Engineer: A phenylalanine sits among the helices of this site on ClpS, the ATP-dependent Clp protease adapter protein, and an 80-residue minibinder is modelled against it.

The target is: MPQNKKSQKSDSGMGVDLLDKEKSKNKIQKPSKYQVIYYNDDFTPMDLVTISLCHFFHHSVEKATKITLDIHEKEKGIAGGPYSKEIADTKTLKVVQFFRRAGFPLLAKAEKVE

The starting binder is: LSWFSKRLFILLAAIEIIRQGPSEDSEEAFKALMEENGISPDEQRRLLKIFRLLIEEVLNGAEEDEDDDEDDDDDDEEDQ

Predicted starting complex, target first:
């Protein structure tokens, strides 16, 4: 409920702030980060999902298994991240190509982390 | 204890074999592992296909071929 607006200081004549410019610059320069998401489907075997998480994202088998179960129960899950956009896109392409060549429709996407 | 756990074990072993460096012996070792674990012939064929795809992905990551690249054709959209 956004009704508690602290009224801003009626800045009368004292609006000089050197630090403000620096904060604006820093805020704008922060790079975006991306994560790779796997989506559930009814055709891709869960053990292939698990080993792909070990192979492409270097998870332990225990972590990969938990991610696989989360994807199955929640329809999607984070396979890895955060990464730069380039790394996330590359891993996504490799994963999708692997599954398509194996004959399975698993969908993966690189999505921005907010 | 069931077929799912055994298949996962075989696939994890596939990754381990490949991480030691693919060679002609790698495929034979993987076939022997599947036979020792009683994997059906149909499933062996499917697992072997996965094994070969993992090898290819590893080998493609090691191939660098840049003979004369030049790249500035239309890269992707760095649009200047």
């Amino acid at each position: 409920m956004p009704q508690n607006k602290k009224s801003q200081k009626s800045d009368s004549g004292m609006g000089v702030d050197l630090l403000d410019k620096e904060k604006s610059k820093n805020k704008i320069q922060k790079p975006s980060k991306y994560q790779v998401i796997y989506y559930n489907d009814d055709f891709t075997p869960m053990d292939l999902v698990t080993i792909s998480l070990c192979h492409f994202f270097h998870h332990s088998v225990e972590k990969a298994t938990k991610i696989t179960l989360d994807i199955h129960e929640k329809e999607k899950g984070i396979a890895g991240g955060p990464y730069s956009k380039e790394i996330a896109d590359t891993k996504t392409l490799k994963v999708v190509q692997f599954f398509r060549r194996a004959g399975f429709p698993l969908l993966a996407k690189a999505e921005k982390v907010e | 204890l069931s077929w799912f756990s055994k298949r996962l074990f075989i696939l994890l072993a596939a990754i381990e074999i490949i991480r030691q460096g693919p060679s002609e012996d790698s495929e034979e070792a993987f076939k022997a592992l599947m036979e020792e674990n009683g994997i059906s012939p149909d499933e062996q064929r499917r697992l072997l296909k996965i094994f070969r795809l993992l090898i290819e992905e590893v080998l493609n990551g090691a191939e660098e071929d840049e003979d004369d690249d030049e790249d500035d054709d239309d890269d992707d959209e760095e649009d200047q």

How do they meet?

Analyst: That residue is target F98, covered by I50, L53 and L54 of binder helix 3. On binder helix 1, L11, L12 and I15 gather around target I51. Binder R7 and E56 form salt bridges with target D47 and R101, respectively. All structures and outcomes here are computed, with no experiment behind them.

Engineer: What do E57→D and D79→R do?

Analyst: The design ranks better, and both mutations enter the baseline. On helix 3, the shorter D57 keeps the glutamate's hydrogen bond to target H55 and its contact with F56, and adds a salt bridge to target K94. Binder position 79, in the acidic tail, has no lasting contact either way. The binder shifts, separating its L11 from target L48 and its R19 from the backbone of target C54. The new charge pair is the likely benefit, though it isn't tested alone.

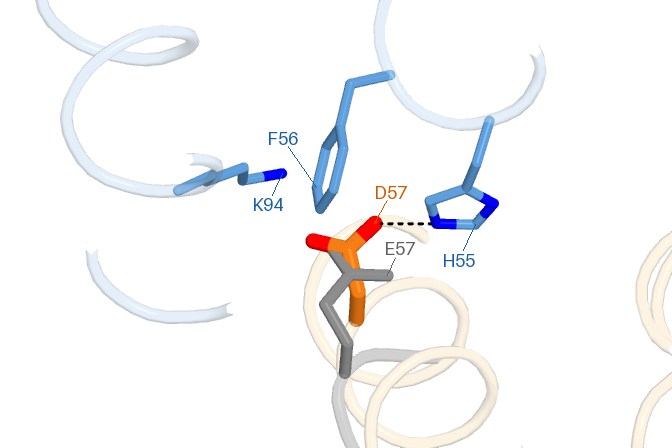
E57→D beside target H55, F56 and K94, with the old side chain gray, the new one orange and target residues blue. These views use one predicted model apiece and draw its polar contacts as dashes; a bond that most other predictions lack is treated as absent in the text.

Engineer: How about D75→A with E77→L?

Analyst: The ranking hardly moves, so the baseline stays. Neither tail position holds on to the target, whether acidic or nonpolar. Binder E64 gains a salt bridge to target K94 as the pose shifts, with no evident benefit.

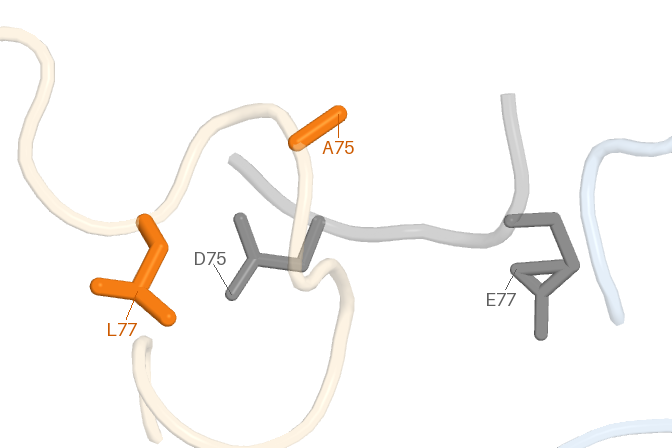
E77→L and D75→A, with the old binder laid onto the new pose and no target residue near enough to draw.

Engineer: And R7→N, D75→A and D76→N?

Analyst: Predicted binding is about the same, and none is kept. On helix 1, neutral N7 loses the arginine's salt bridge and only grazes target D47, while the tail positions stay free. Binder L1 picks up hydrogen bonds to target N40 and D41 and rests against T44, which may offset the loss.

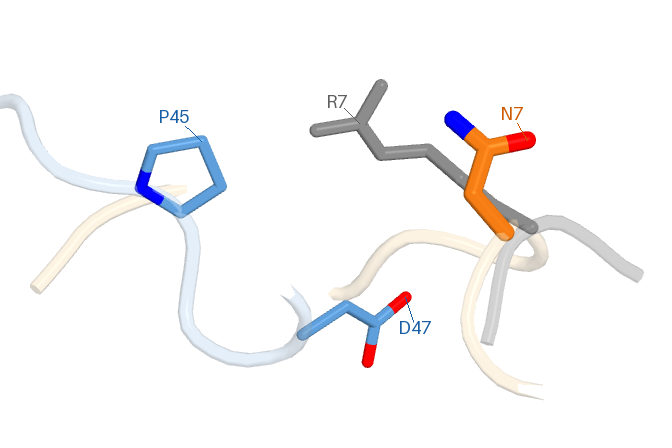
R7→N with target P45 and D47.

Engineer: What comes of D76→R and E77→A?

Analyst: This step ties with the baseline, which stands. The tail becomes less negative and the pose moves, but neither position settles against the target before or after.

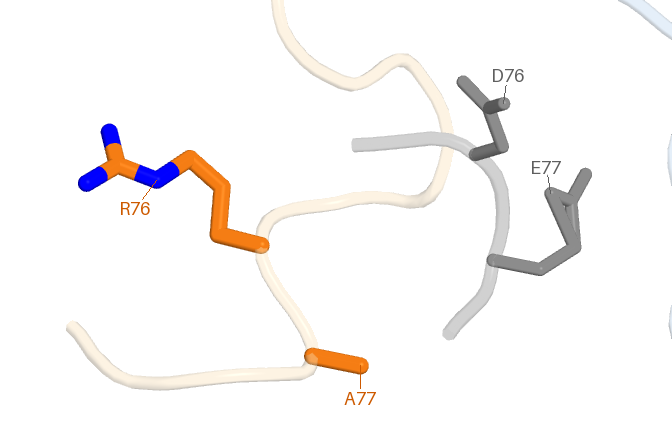
E77→A and D76→R, with the old binder overlaid on the new pose and no target residue in range.

Engineer: Suppose the mutations are E56→R, E77→R and R79→Q.

Analyst: They leave the rank about level and aren't adopted. Binder position 56 trades its salt bridge with target R101 for a like charge beside it, and the tail positions remain unengaged. Meanwhile binder L11 reaches target L48, binder I15 meets target H55, and binder R19 regains its bond to the target C54 backbone. Either the bridge matters little or these gains compensate.

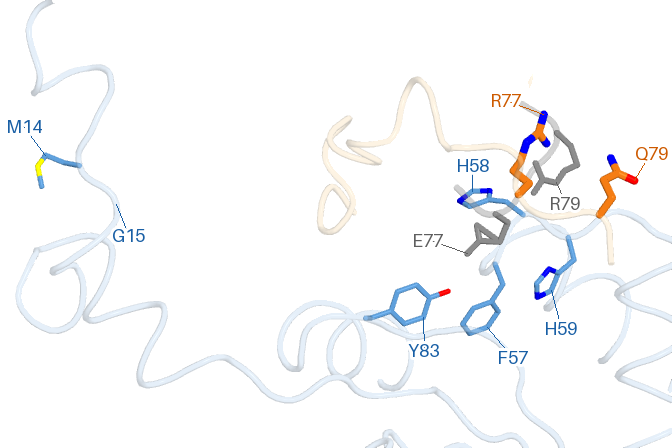
E77→R and R79→Q with target M14, G15, F57, H58, H59 and Y83.

Engineer: What happens with L8→V and L54→P?

Analyst: The design ranks far worse and is dropped. In the baseline, binder L8 lies against target D47 and T50, and binder L54 against target I51, H55 and F98. The variant has no reliable placement, so its contacts can't be read. I suspect the proline, which would remove a central leucine and disrupt helix 3's backbone hydrogen bonding, but the mutations come together.

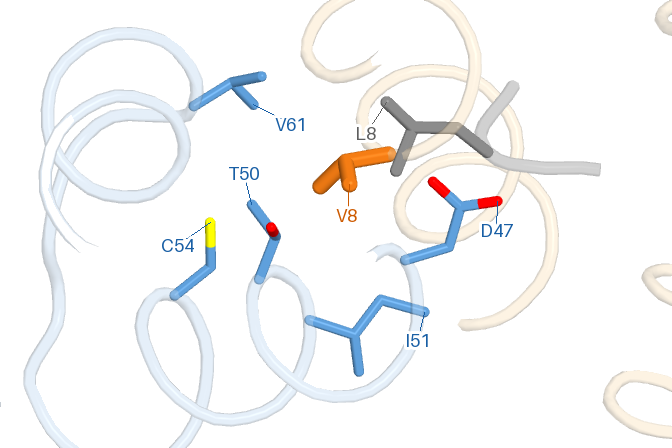
L8→V with target D47, T50, I51, C54 and V61.

Engineer: How do L12→I and D72→Q fare?

Analyst: About as well as the baseline, which remains. On helix 1, isoleucine touches target I51 and V61 just as leucine does, so this nonpolar patch seems to accept either shape. Binder position 72 has no stable partner in either form.

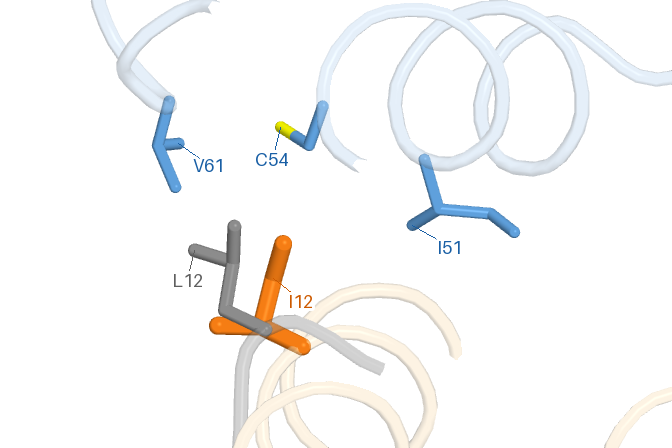
L12→I with target I51, C54 and V61.

Engineer: Take F4→M, L8→V and K49→R.

Analyst: Predicted binding is essentially unchanged, and nothing carries forward. Binder M4 reaches target V61, where the baseline's F4 has no consistent contact. The smaller V8 keeps target D47 but loses T50, and binder R49 bonds to the target R101 backbone as lysine does. Binder L12, I15 and R19 gain contacts with target C54, H55 and H58, respectively, while binder I50 leaves target A102. Valine being tolerated here points further toward the proline in the earlier pair.

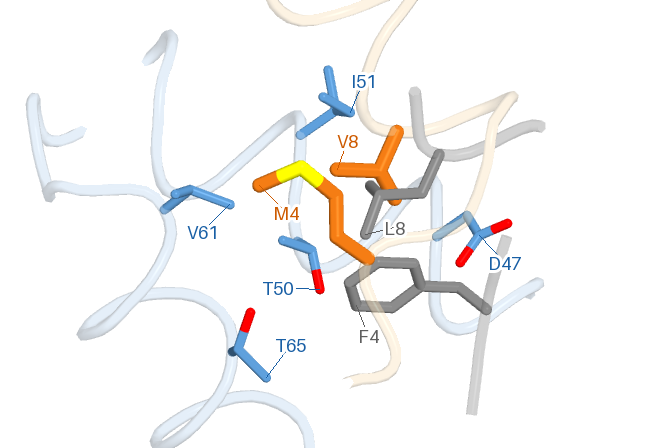
L8→V and F4→M with target D47, T50, I51, V61 and T65.

Engineer: What about L12→I, L53→R and V58→I?

Analyst: They are predicted to weaken binding greatly, so the baseline holds. No trustworthy pose emerges. Binder L53 normally nestles against target F98, R101 and A102, and arginine would put a positive charge on that largely nonpolar surface, next to another arginine. That seems the likeliest cause, since L12→I is tolerated earlier. A role for binder position 58, where valine only brushes target H55, can't be excluded.

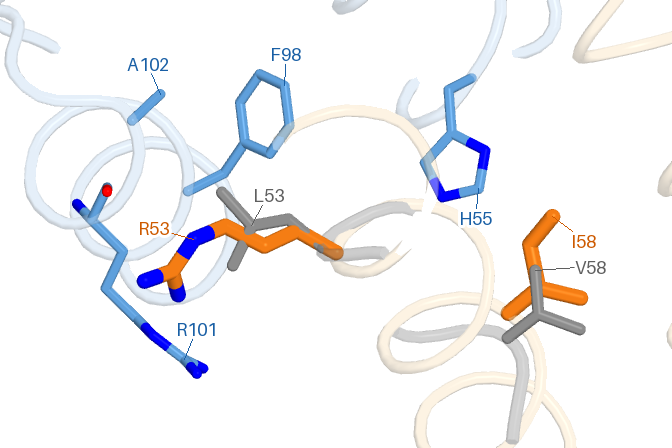
L53→R and V58→I laid onto the earlier design's pose, with target H55, F98, R101 and A102.

Engineer: And D57→K with D76→A?

Analyst: That step ranks far worse and is discarded. The model can't place the binder with confidence. Lysine replaces the aspartate that engages target H55, F56 and K94, presumably turning attraction to K94 into repulsion. Binder position 76 has no regular contact in the baseline and accepts other substitutions, making it the less likely cause.

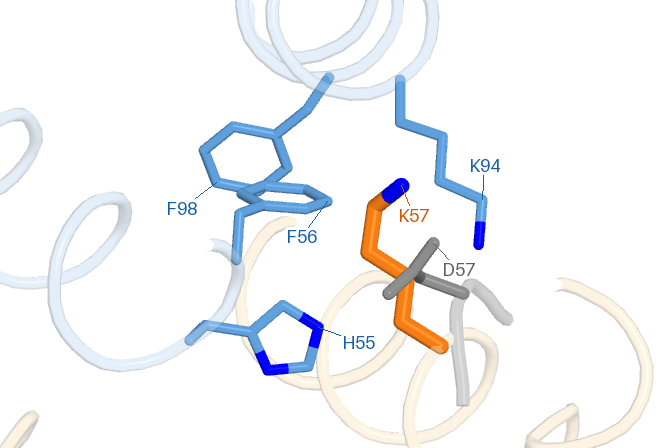
D57→K laid onto the earlier design's pose, with target H55, F56, K94 and F98.

Engineer: Where do L53→F and E56→Y land?

Analyst: Far worse than the baseline, so neither stays. Binder F53 still contacts target F98 and R101, but exchanges A102 for Q97. Binder Y56 only skims target R101, without a salt bridge, and binder K49 loses its hydrogen bond to that residue's backbone. The bulky rings may push helix 3 out of its fit. Losing the bridge alone seems insufficient, given the level result with E56→R.

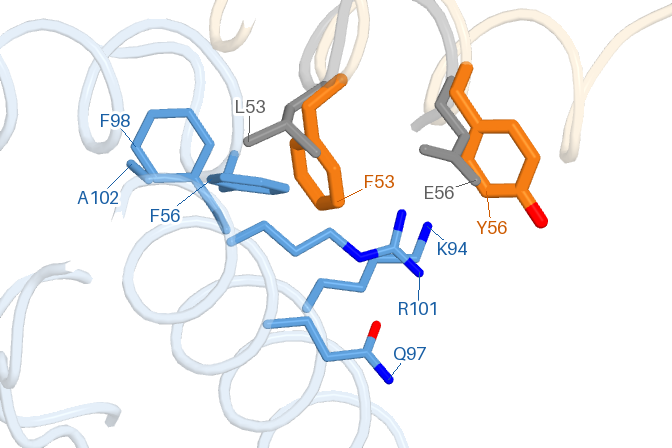
L53→F and E56→Y with target F56, K94, Q97, F98, R101 and A102.

Engineer: What of L53→M, E77→M and E78→F?

Analyst: The rank is much the same, and the baseline is retained. Binder M53 stays on target F98 and R101 but loses A102. Binder I50 also leaves A102, binder R7 no longer packs against target D47, and the mutated tail positions find no partner. Flexible, nonpolar methionine appears to be a passable substitute for leucine.

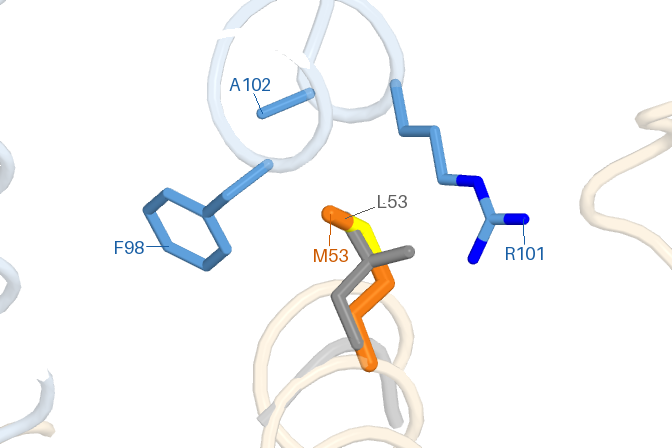
L53→M with target F98, R101 and A102.

Engineer: How does the design respond to I15→L, S23→F and V58→A?

Analyst: It ranks on a par with the baseline and doesn't replace it. Binder L15 keeps target I51 and adds C54 and H55, while binder W3 gains target T68 and L69. Binder loop position 23 stays out of the interface, and position 58 still only grazes target H55. Extra contacts don't necessarily mean stronger predicted binding.

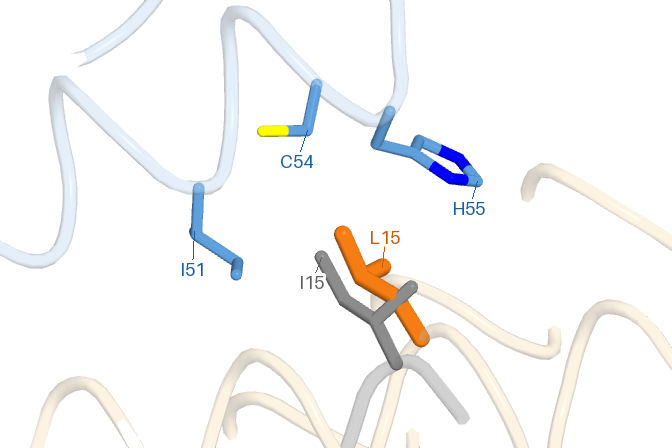
I15→L with target I51, C54 and H55.

Engineer: And F4→E, I15→V and E77→T?

Analyst: Together they are predicted to strengthen binding, and all three join the baseline. Binder V15 touches target H55 as well as I51, and binder L11 returns to target L48. Binder positions 4 and 77 lack persistent contacts before and after. The smaller valine may let helix 1 seat better, but the same contact gains appear in the E56→R step without improvement. They don't fully explain this result, and no single mutation can take the credit.

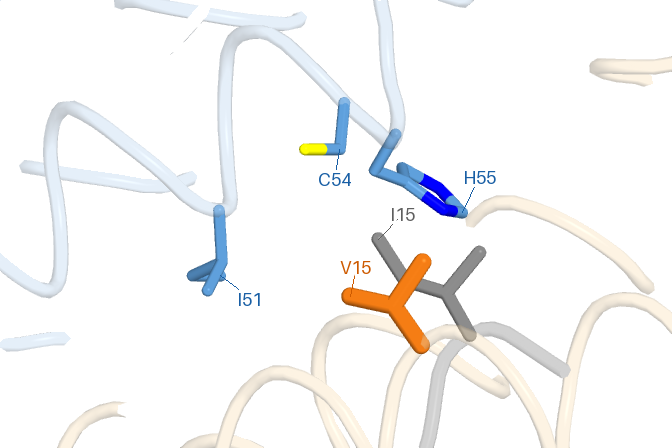
I15→V with target I51, C54 and H55.

Engineer: From that baseline, what do D71→I, D72→E and D76→R give?

Analyst: No real change in rank, so they are left behind. Binder position 71 exchanges a glancing contact with target P82 for equally faint ones with T90 and K94. Binder R76 newly leans on target L93, and position 72 stays loose. These tail contacts seem to add little.

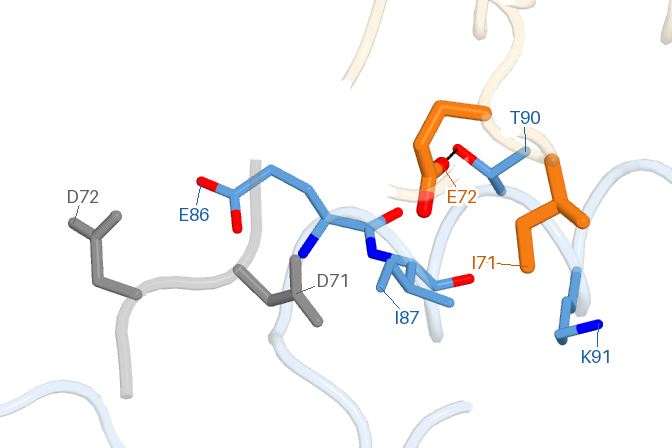
D71→I and D72→E, with the old binder laid onto the new pose, near target E86, I87, T90 and K91.

Engineer: How about D72→E, D73→A and R79→Q?

Analyst: Predicted binding holds about steady, and so the baseline is unchanged. Although the pose shifts, none of these tail positions engages the target consistently with either side chain.

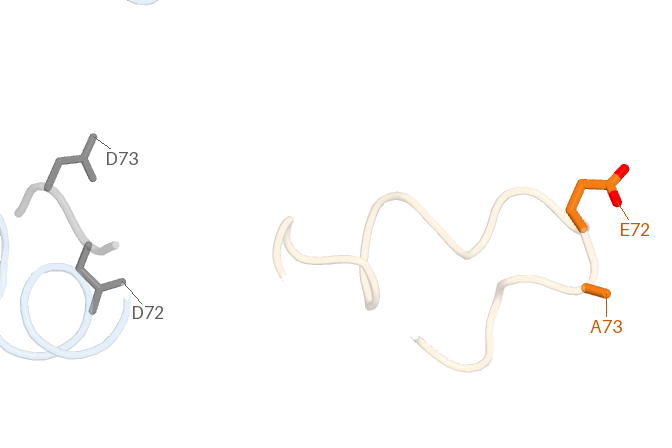
D72→E and D73→A, with the old binder superposed on the new pose and no target residue close enough to show.

Engineer: What follows from L53→N, E66→D and D71→N?

Analyst: The variant ranks worse and isn't kept. Binder N53 still contacts target F98 and R101, even hydrogen bonding to R101 and the F98 backbone, but loses A102. Binder K49 also loses its bond to the target R101 backbone. On binder helix 4, position 66 moves its faint contact from target H58 to I87. Binder position 71 drifts off target P82, and binder W3 gains target M46. Plausibly, the new hydrogen bonds don't repay the cost of stripping water from asparagine, though that mutation isn't isolated.

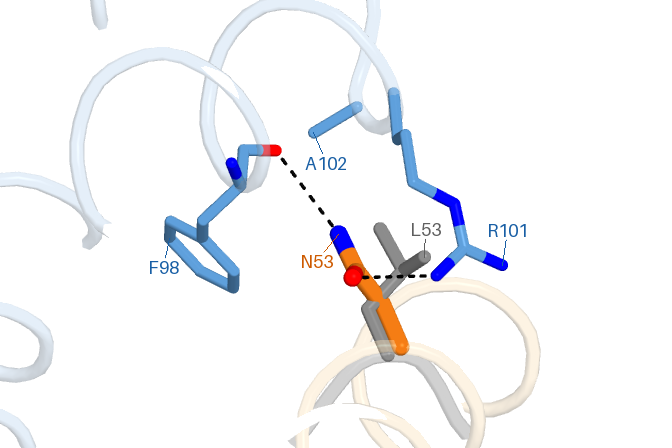
L53→N with target F98, R101 and A102.

Engineer: Which design is best overall?

Analyst: The one carrying F4→E, I15→V, E57→D, E77→T and D79→R. It ranks better than the start, and its interface is predicted with confidence.

Its sequence is: LSWESKRLFILLAAVEIIRQGPSEDSEEAFKALMEENGISPDEQRRLLKIFRLLIEDVLNGAEEDEDDDEDDDDDDTERQ

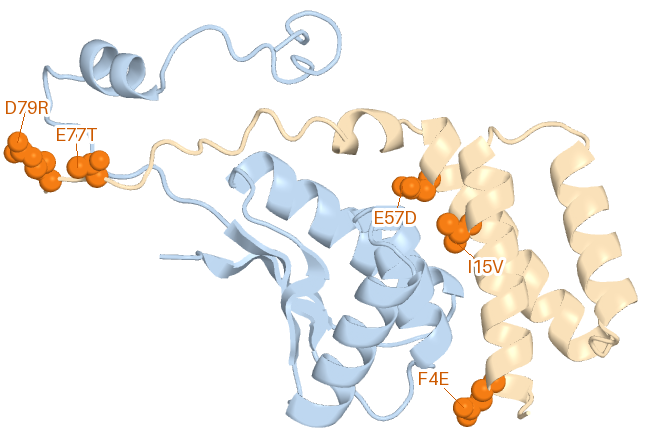
The final complex, with the target pale blue, the binder pale orange and side chains that differ from the start as orange spheres.

Engineer: So what does this target want from a binder?

Analyst: The predictions favor two helices presenting aliphatic side chains. Binder L11, L12 and V15 surround target I51, with binder L8 alongside on target D47 and T50. Binder I50, L53 and L54 cover target F98. Conservative swaps are tolerated at binder positions 8, 12 and 15, and position 53 suits leucine or methionine.

Around that core, they favor aspartate at binder position 57, facing target H55 and K94, and lysine or arginine at 49 to reach the target R101 backbone. The salt bridges from binder R7 and E56 appear more negotiable, and most tail changes make little difference.

The patterns to avoid, all inferred from combined mutations, are proline at binder position 54, a positive charge at 57, a charged or polar residue at 53, and aromatic rings at 53 and 56 together.